Student: What are we starting from, and how does the binder sit?

The target is a Vibrio recombinase family protein, possibly a single domain of it: MKYGFAVRDNDYDMQIKAIKEYQCDQIEETGSLIQLSGQLQPGDVVVCWRVDKLANTVAEMQGVLDAIHQAGAAVILLQEKLNSATDSQQLLDQVVAMTAKIECR

The starting minibinder is: QLRRLIRRALRLFRRAKRAYRRARRALFGEEEEEEEEEEEEDEEFAEEAEHLDERTLEFLIIVIRYLYERYMRRYRAALAAQ

The two are predicted to dock like this:
Amino acid sequence: MKYGFAVRDNDYDMQIKAIKEYQCDQIEETGSLIQLSGQLQPGDVVVCWRVDKLANTVAEMQGVLDAIHQAGAAVILLQEKLNSATDSQQLLDQVVAMTAKIECR
Amino acid sequence: QLRRLIRRALRLFRRAKRAYRRARRALFGEEEEEEEEEEEEDEEFAEEAEHLDERTLEFLIIVIRYLYERYMRRYRAALAAQ
């Protein structure tokens, strides 16, 4: 199942447009990706317009990605053109880990 | 080269973060900066980045720019509160 995840902010229209063009099965606008991860199954995909919409901090983003991948699901970032199922999951994890180190200081 | 872009992006991020910290210090009287540790951390970051492929470096730059933009937003908010 393809879950489009959007947040209600100034970029809402762009997020919804992109998610619909990708033909997601559902659009999740309420709650968090941590909450959504609890219902993900292997082979599911979380589709997000831009990486900064995944979380408010890189440290939180790390936790979100861990939860999604632990469920056997993948993340697609439309603006970044990144798919964690086809691109190395390690690429995403490495960037998030490196940026988290400099974020908190 | 992408490595030069990484160093530039990191420098911009650190300037934004320091600007925010200074503005916040003026509001709350918080403690001293850790600029020397940031320079060492930035050099270690750049060295780690030397081993990354082009795709990973491109994504890294994007995320650093989001950190920069977030601190600029915080900085502007702190100035408005003064």

Tutor: The binder has three helices. Helix 3 lays F59, L60, V63 and L67 along a largely hydrophobic target surface that includes V51, V58, L91 and V95. Helix 2 rests F45 against target M98, T99 and I102, and forms salt bridges with target K101 and R105. Helix 1 also reaches target I102 and R105. All the structures and outcomes here are model predictions, with no experimental testing behind them.

Student: Step 1 tries R14→F and R21→E in binder helix 1. What happens?

Tutor: The pair is predicted to diminish binding. F14 leans on target I102, which R14 only grazed, and E21 brushes target R105. However, binder K17 loses its hydrogen bond to the I102 backbone, and binder F45 leaves target T99. The added hydrophobic contact may not cover those losses. The starting design remains the running best.

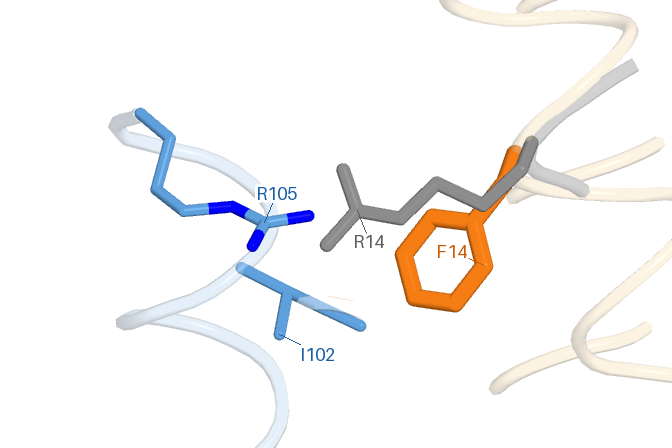
R14→F near target I102 and R105, with the old side chain gray, the new one orange and target residues blue. Here and below, any dashes link polar atoms that lie close in one sampled model; only those that persist from model to model count as bonds in the text.

Student: Step 2 combines E41→A in helix 2 with R55→E in helix 3.

Tutor: These are predicted to boost binding, and both carry forward. The contacts don't readily explain it. A41 trades a salt bridge with target R105 for simple packing. E55 stays against target L91, but gives up a hydrogen bond to the K81 backbone and faces D87 with a matching charge instead of a salt bridge. Binder R14 does gain a hydrogen bond to the R105 backbone, and binder L67 reaches target T99, which may compensate.

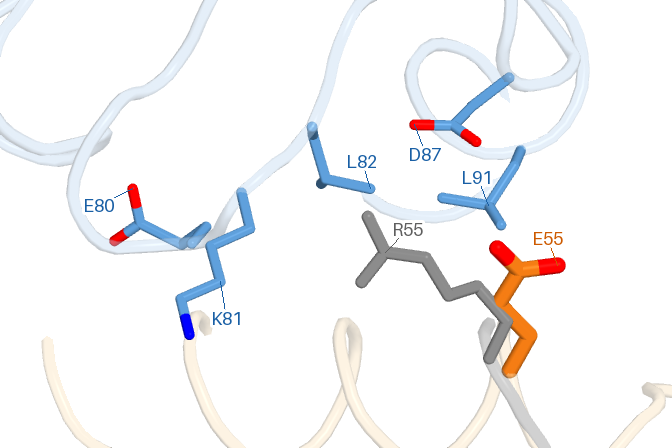
R55→E with target E80, K81, L82, D87 and L91.

Student: How about step 3, D42→E in helix 2 and I62→L in helix 3?

Tutor: Binding is predicted to diminish sharply. The longer E42 settles against target I102, but L62 hardly reaches target E80, where I62 sat snugly. Binder R14 and A41 also lose their contacts with target R105. Leucine branches farther from the backbone than isoleucine, so shape may matter, though either replacement could be responsible.

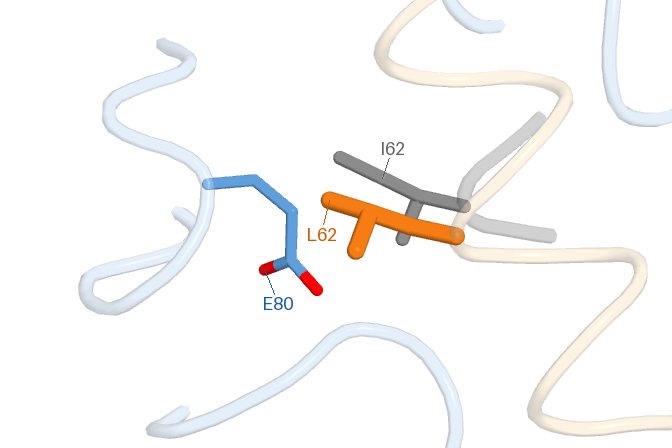
I62→L beside target E80.

Student: Step 4 is F45→L alone, in helix 2.

Tutor: It is predicted to be very harmful. F45 lies across target M98 and I102, whereas L45 touches K101 and I102 and lets go of M98. Binder L52 and I62 also slip off target Q94 and E80. Since this is a single replacement, it suggests that the broad aromatic ring fills a space leucine cannot.

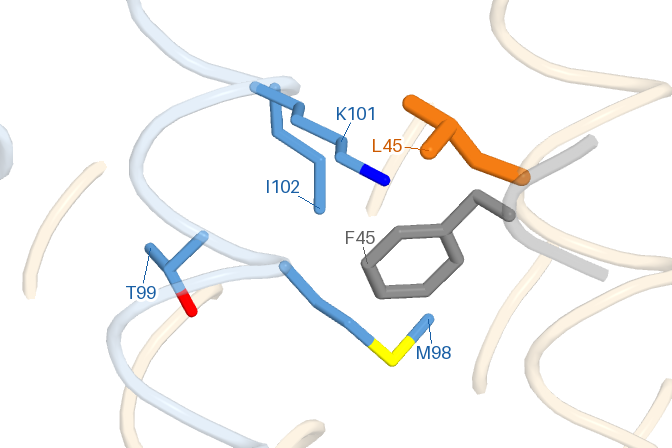
F45→L among target M98, T99, K101 and I102.

Student: Step 5 restores glutamate with A41→E and also tries I62→L.

Tutor: That is predicted to diminish binding. E41 does not recover its salt bridge, and the packing of A41 against target R105 is gone. L62 again draws back from target E80, while binder R14 and K17 lose hydrogen bonds to the target backbone. Suspicion of L62 grows, but it isn't isolated.

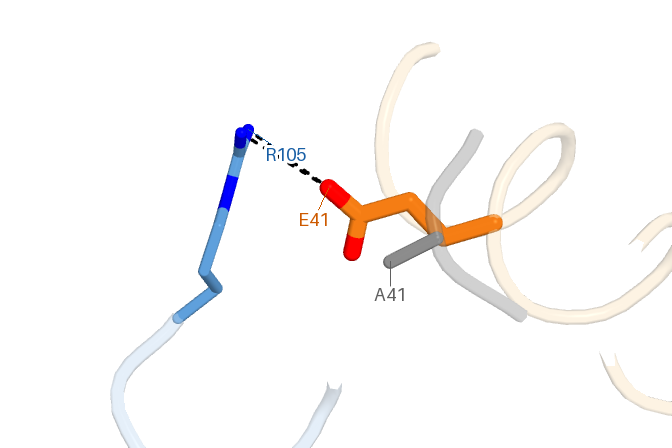
A41→E near target R105.

Student: What do R14→M and K17→R do to helix 1 in step 6?

Tutor: Together they are predicted to be harmful. R14 donates hydrogen bonds to the backbone of target I102 and R105, which methionine's side chain cannot do, and M14 finds no lasting contact. R17 bonds to the I102 backbone, where K17 bonded to that of E103. Losing R14's hold on the end of the target chain is a plausible cause.

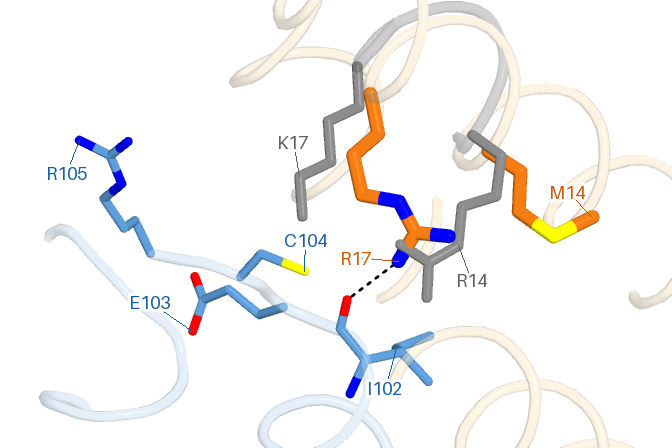
K17→R and R14→M near target I102, E103, C104 and R105.

Student: Step 7 brings in aromatics, R14→Y and, in helix 3, L67→W.

Tutor: The pair is predicted to diminish binding greatly. Y14 touches target I102 but loses arginine's backbone bonds. L67 fits among target V58, T99, I102 and E103. W67 keeps V58 and hydrogen-bonds to E103, but turns toward D52, T57 and M61. Binder I62 loses target E80, and binder Y66 its bond to R50, so the bulky ring may be displacing helix 3.

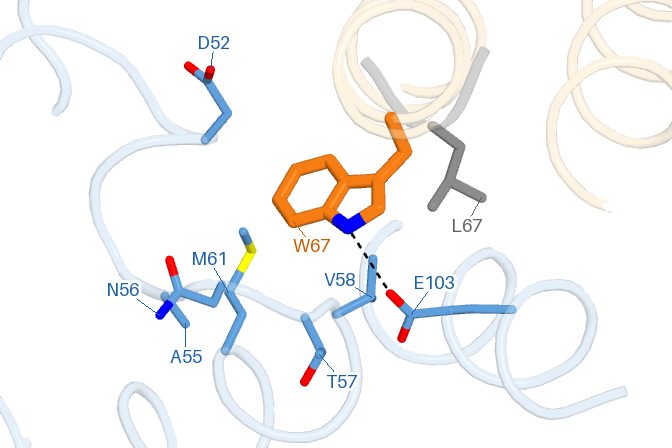
L67→W with target D52, A55, N56, T57, V58, M61 and E103.

Student: And step 8, E37→Q with F45→H, both in helix 2?

Tutor: They are predicted to be severely harmful. The variant cannot be placed reliably on the target, so its contacts are unknown. Chemically, Q37 lacks the charge behind E37's salt bridge with target R105, and histidine is a smaller, more polar partner for target M98 and I102. That fits the need for phenylalanine suggested by step 4.

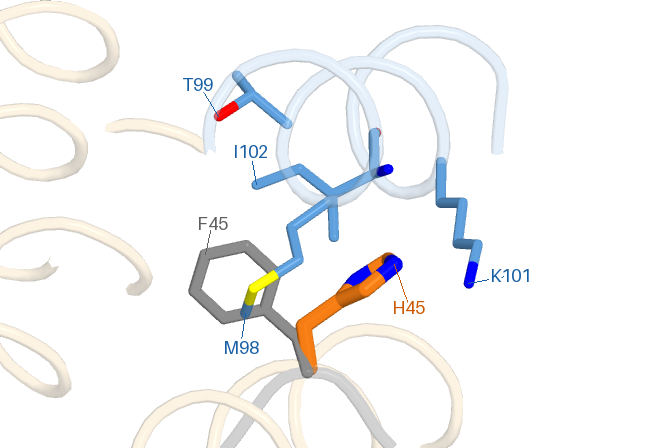
F45→H near target M98, T99, K101 and I102, with the variant overlaid on the earlier design's pose.

Student: Step 9 pairs L52→S, in the loop before helix 3, with I62→L.

Tutor: A steep drop in binding is predicted, again without a trustworthy binding arrangement. L52 lies against target Q94 and M98, a surface that small, polar serine would probably leave uncovered. I62's contact with target E80 may suffer too, and the effects cannot be separated.

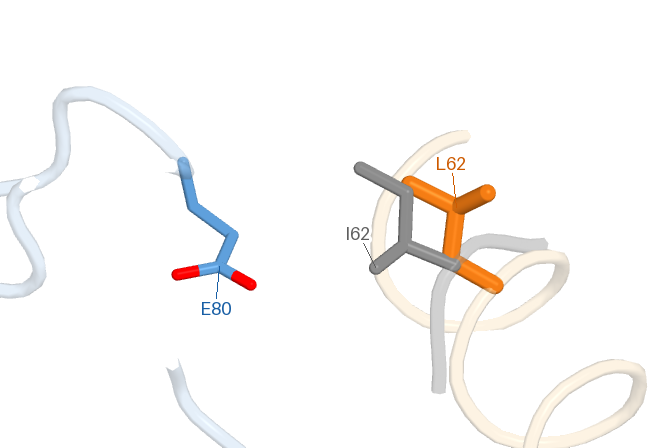
I62→L beside target E80, with the variant overlaid on the earlier design's pose.

Student: What about E38→L in helix 2 and F59→L in helix 3, for step 10?

Tutor: This combination is predicted to diminish binding. L38 makes fuller contact with target R105 than E38 did. L59 keeps target L82, L91, L92 and V95, but falls short of V51, L77 and E80, all within the phenylalanine's reach. A less completely filled pocket is the likely cost.

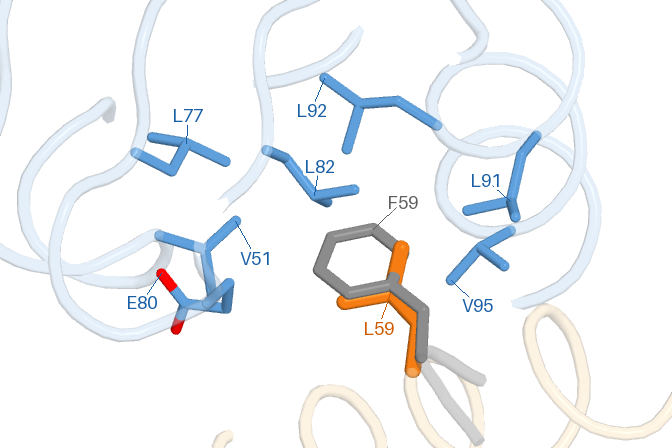
F59→L among target V51, L77, E80, L82, L91, L92 and V95.

Student: Step 11 makes L60→A and Y66→R in helix 3.

Tutor: The predicted effect is harmful. A60 still touches target V95, though with much less side chain. R66 forms salt bridges with target D52 and E80, but loses tyrosine's contact with V51 and its hydrogen bond to R50, and brings a positive charge near that arginine. This step can't tell us which replacement costs more.

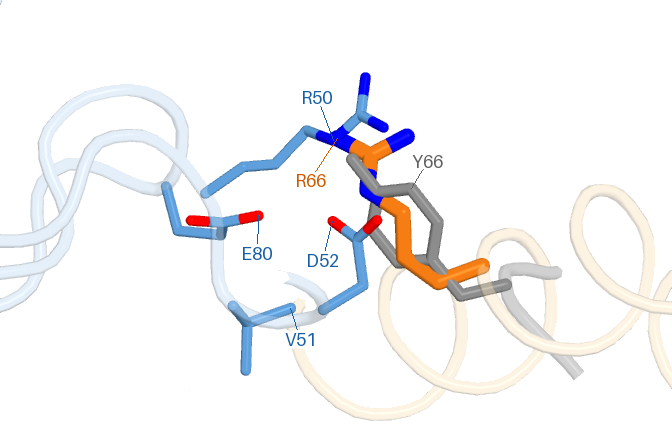
Y66→R with target R50, V51, D52 and E80.

Student: Step 12 tries K17→R together with V63→F in helix 3.

Tutor: They are predicted to boost binding, and both join the running best. R17 hydrogen-bonds to the backbone of target R105 as well as E103, this time with R14 still present. F63 keeps valine's contacts with target V95 and T99 and extends to V51, which binder F59 relinquishes. Better hydrophobic filling and better backbone bonding may both contribute.

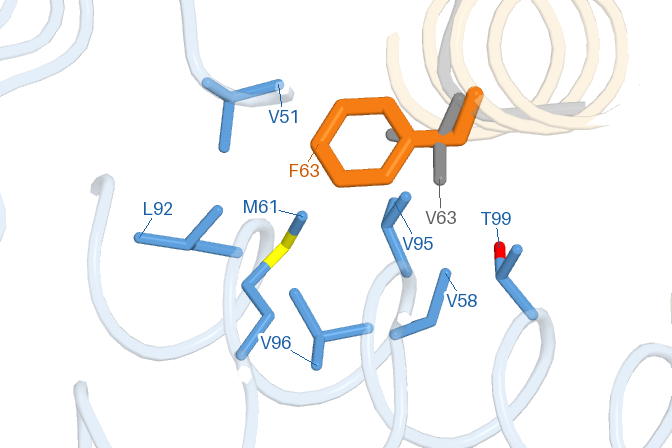
V63→F among target V51, V58, M61, L92, V95, V96 and T99.

Student: In step 13, what comes of E37→L and, late in helix 3, R74→Q?

Tutor: They are predicted to be harmless, with binding about unchanged, and the running best stays. In this design E37 only skims target R105 and R74 only skims target N56. Neither new side chain holds on to the target, so there was probably little to lose.

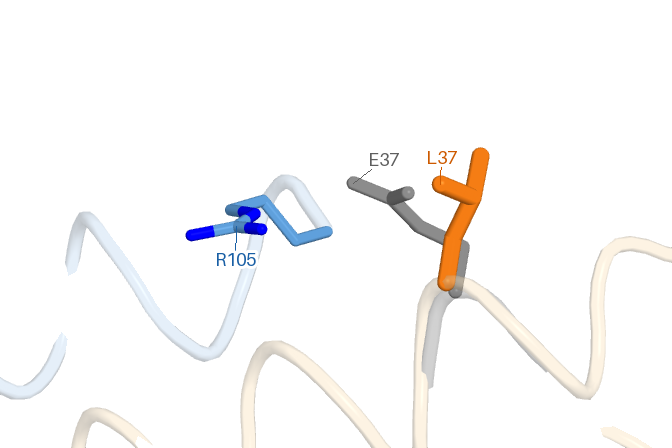
E37→L near target R105.

Student: Step 14 puts R14→M and L60→A together.

Tutor: Binding is predicted to diminish. M14 rests on target I102 but lacks the backbone bonds to I102 and R105. A60 retains target V95 while losing M98, which L60 now reaches. New backbone bonds from binder R17 and R21 apparently don't make up the difference.

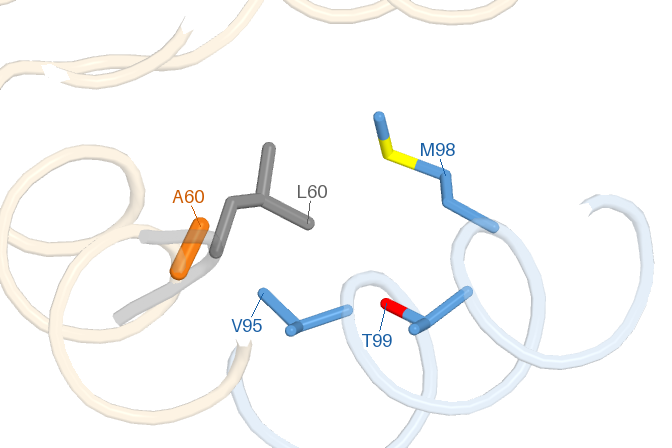
L60→A near target V95, M98 and T99.

Student: Step 15 is Y66→R by itself.

Tutor: It is predicted to be helpful, and it is carried forward. R66 stays against target R50 and V51, leaves D52, and turns tyrosine's hydrogen bond with E80 into a salt bridge. That attraction seems to outweigh repulsion from R50. Binder Y71 also gains a hydrogen bond to target E103. This points toward L60→A as the trouble in step 11, although the binder has since changed at positions 17 and 63.

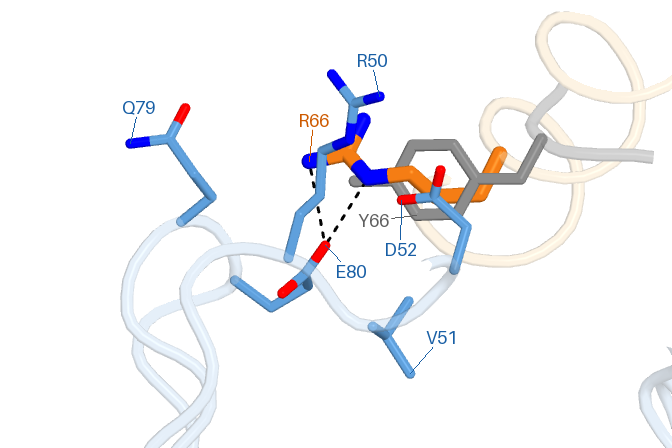
Y66→R with target R50, V51, D52, Q79 and E80.

Student: Step 16 changes helix 3 with R65→S and A78→V.

Tutor: These are predicted to diminish binding. Neither position engages the target before or after, so direct contacts offer no explanation. Serine and valine favor helices less than arginine and alanine do, which might matter. Elsewhere, binder R14 and E37 lose polar contacts with target R105.

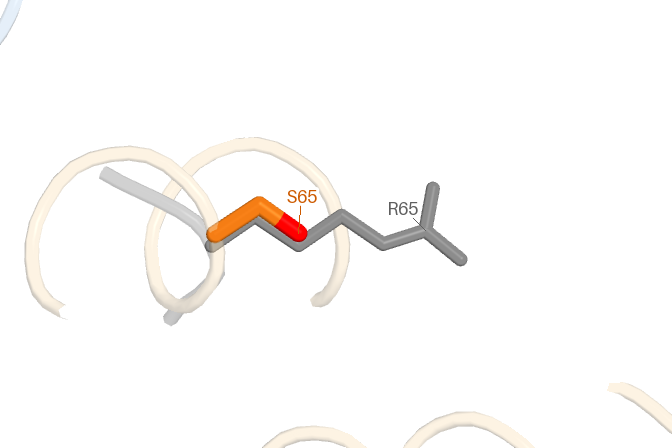
R65→S, with no target residue near enough to draw.

Student: And D42→I with R74→N in step 17?

Tutor: The pair is predicted to be strongly harmful. I42 loses even aspartate's faint touch on target I102. In the running best, R74 now hydrogen-bonds to the backbone of target N56, and the shorter N74 doesn't. Binder F13, L60 and F63 also lose hydrophobic contacts. Since R74→Q was tolerated in step 13, losing that arginine may be only part of the reason.

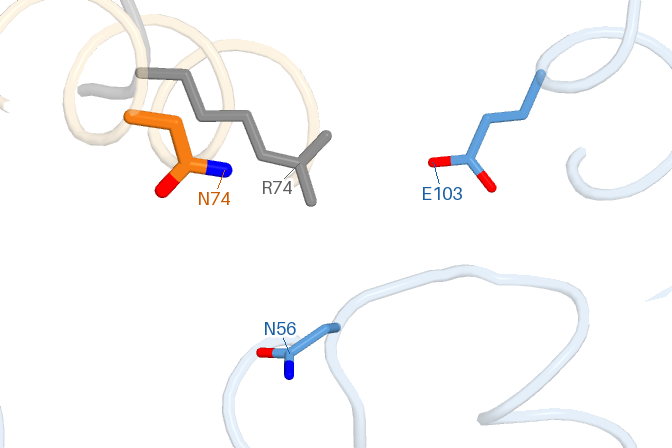
R74→N near target N56 and E103.

Student: Which design is best overall?

Tutor: The one from step 15, carrying K17→R, E41→A, R55→E, V63→F and Y66→R. It is predicted to bind far better than the start, with a confidently modelled interface.

Its sequence is: QLRRLIRRALRLFRRARRAYRRARRALFGEEEEEEEEEEEADEEFAEEAEHLDEETLEFLIIFIRRLYERYMRRYRAALAAQ

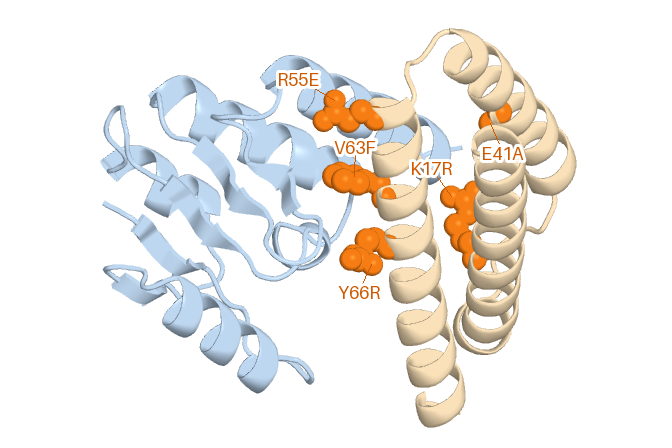
The final complex, with the target pale blue, the binder pale orange and side chains that differ from the start as orange spheres.

Student: So what does this target want from a binder?

Tutor: The predictions favor a hydrophobic center with well-placed polar contacts around it. Binder F45 covers target M98 and I102, while F59 and F63 fill the surface around V51, L82, L91 and V95. Leucines at 52, 60 and 67 and isoleucine at 62 complete the packing.

At the edges, they favor arginines at binder 14 and 17 for the target backbone at I102, E103 and R105, and at 66 for target E80. Binder E48 and R70 pair with target K101 and E103. A41 and E55 are favored together, for unclear reasons.

They disfavor shrinking F45, F59, L52 or L60, replacing R14 with a hydrophobic residue, putting leucine at 62 or tryptophan at 67, and casually altering helix positions away from the interface. Of these warnings, only the one about F45 rests on a lone replacement; the others are inferred from pairs.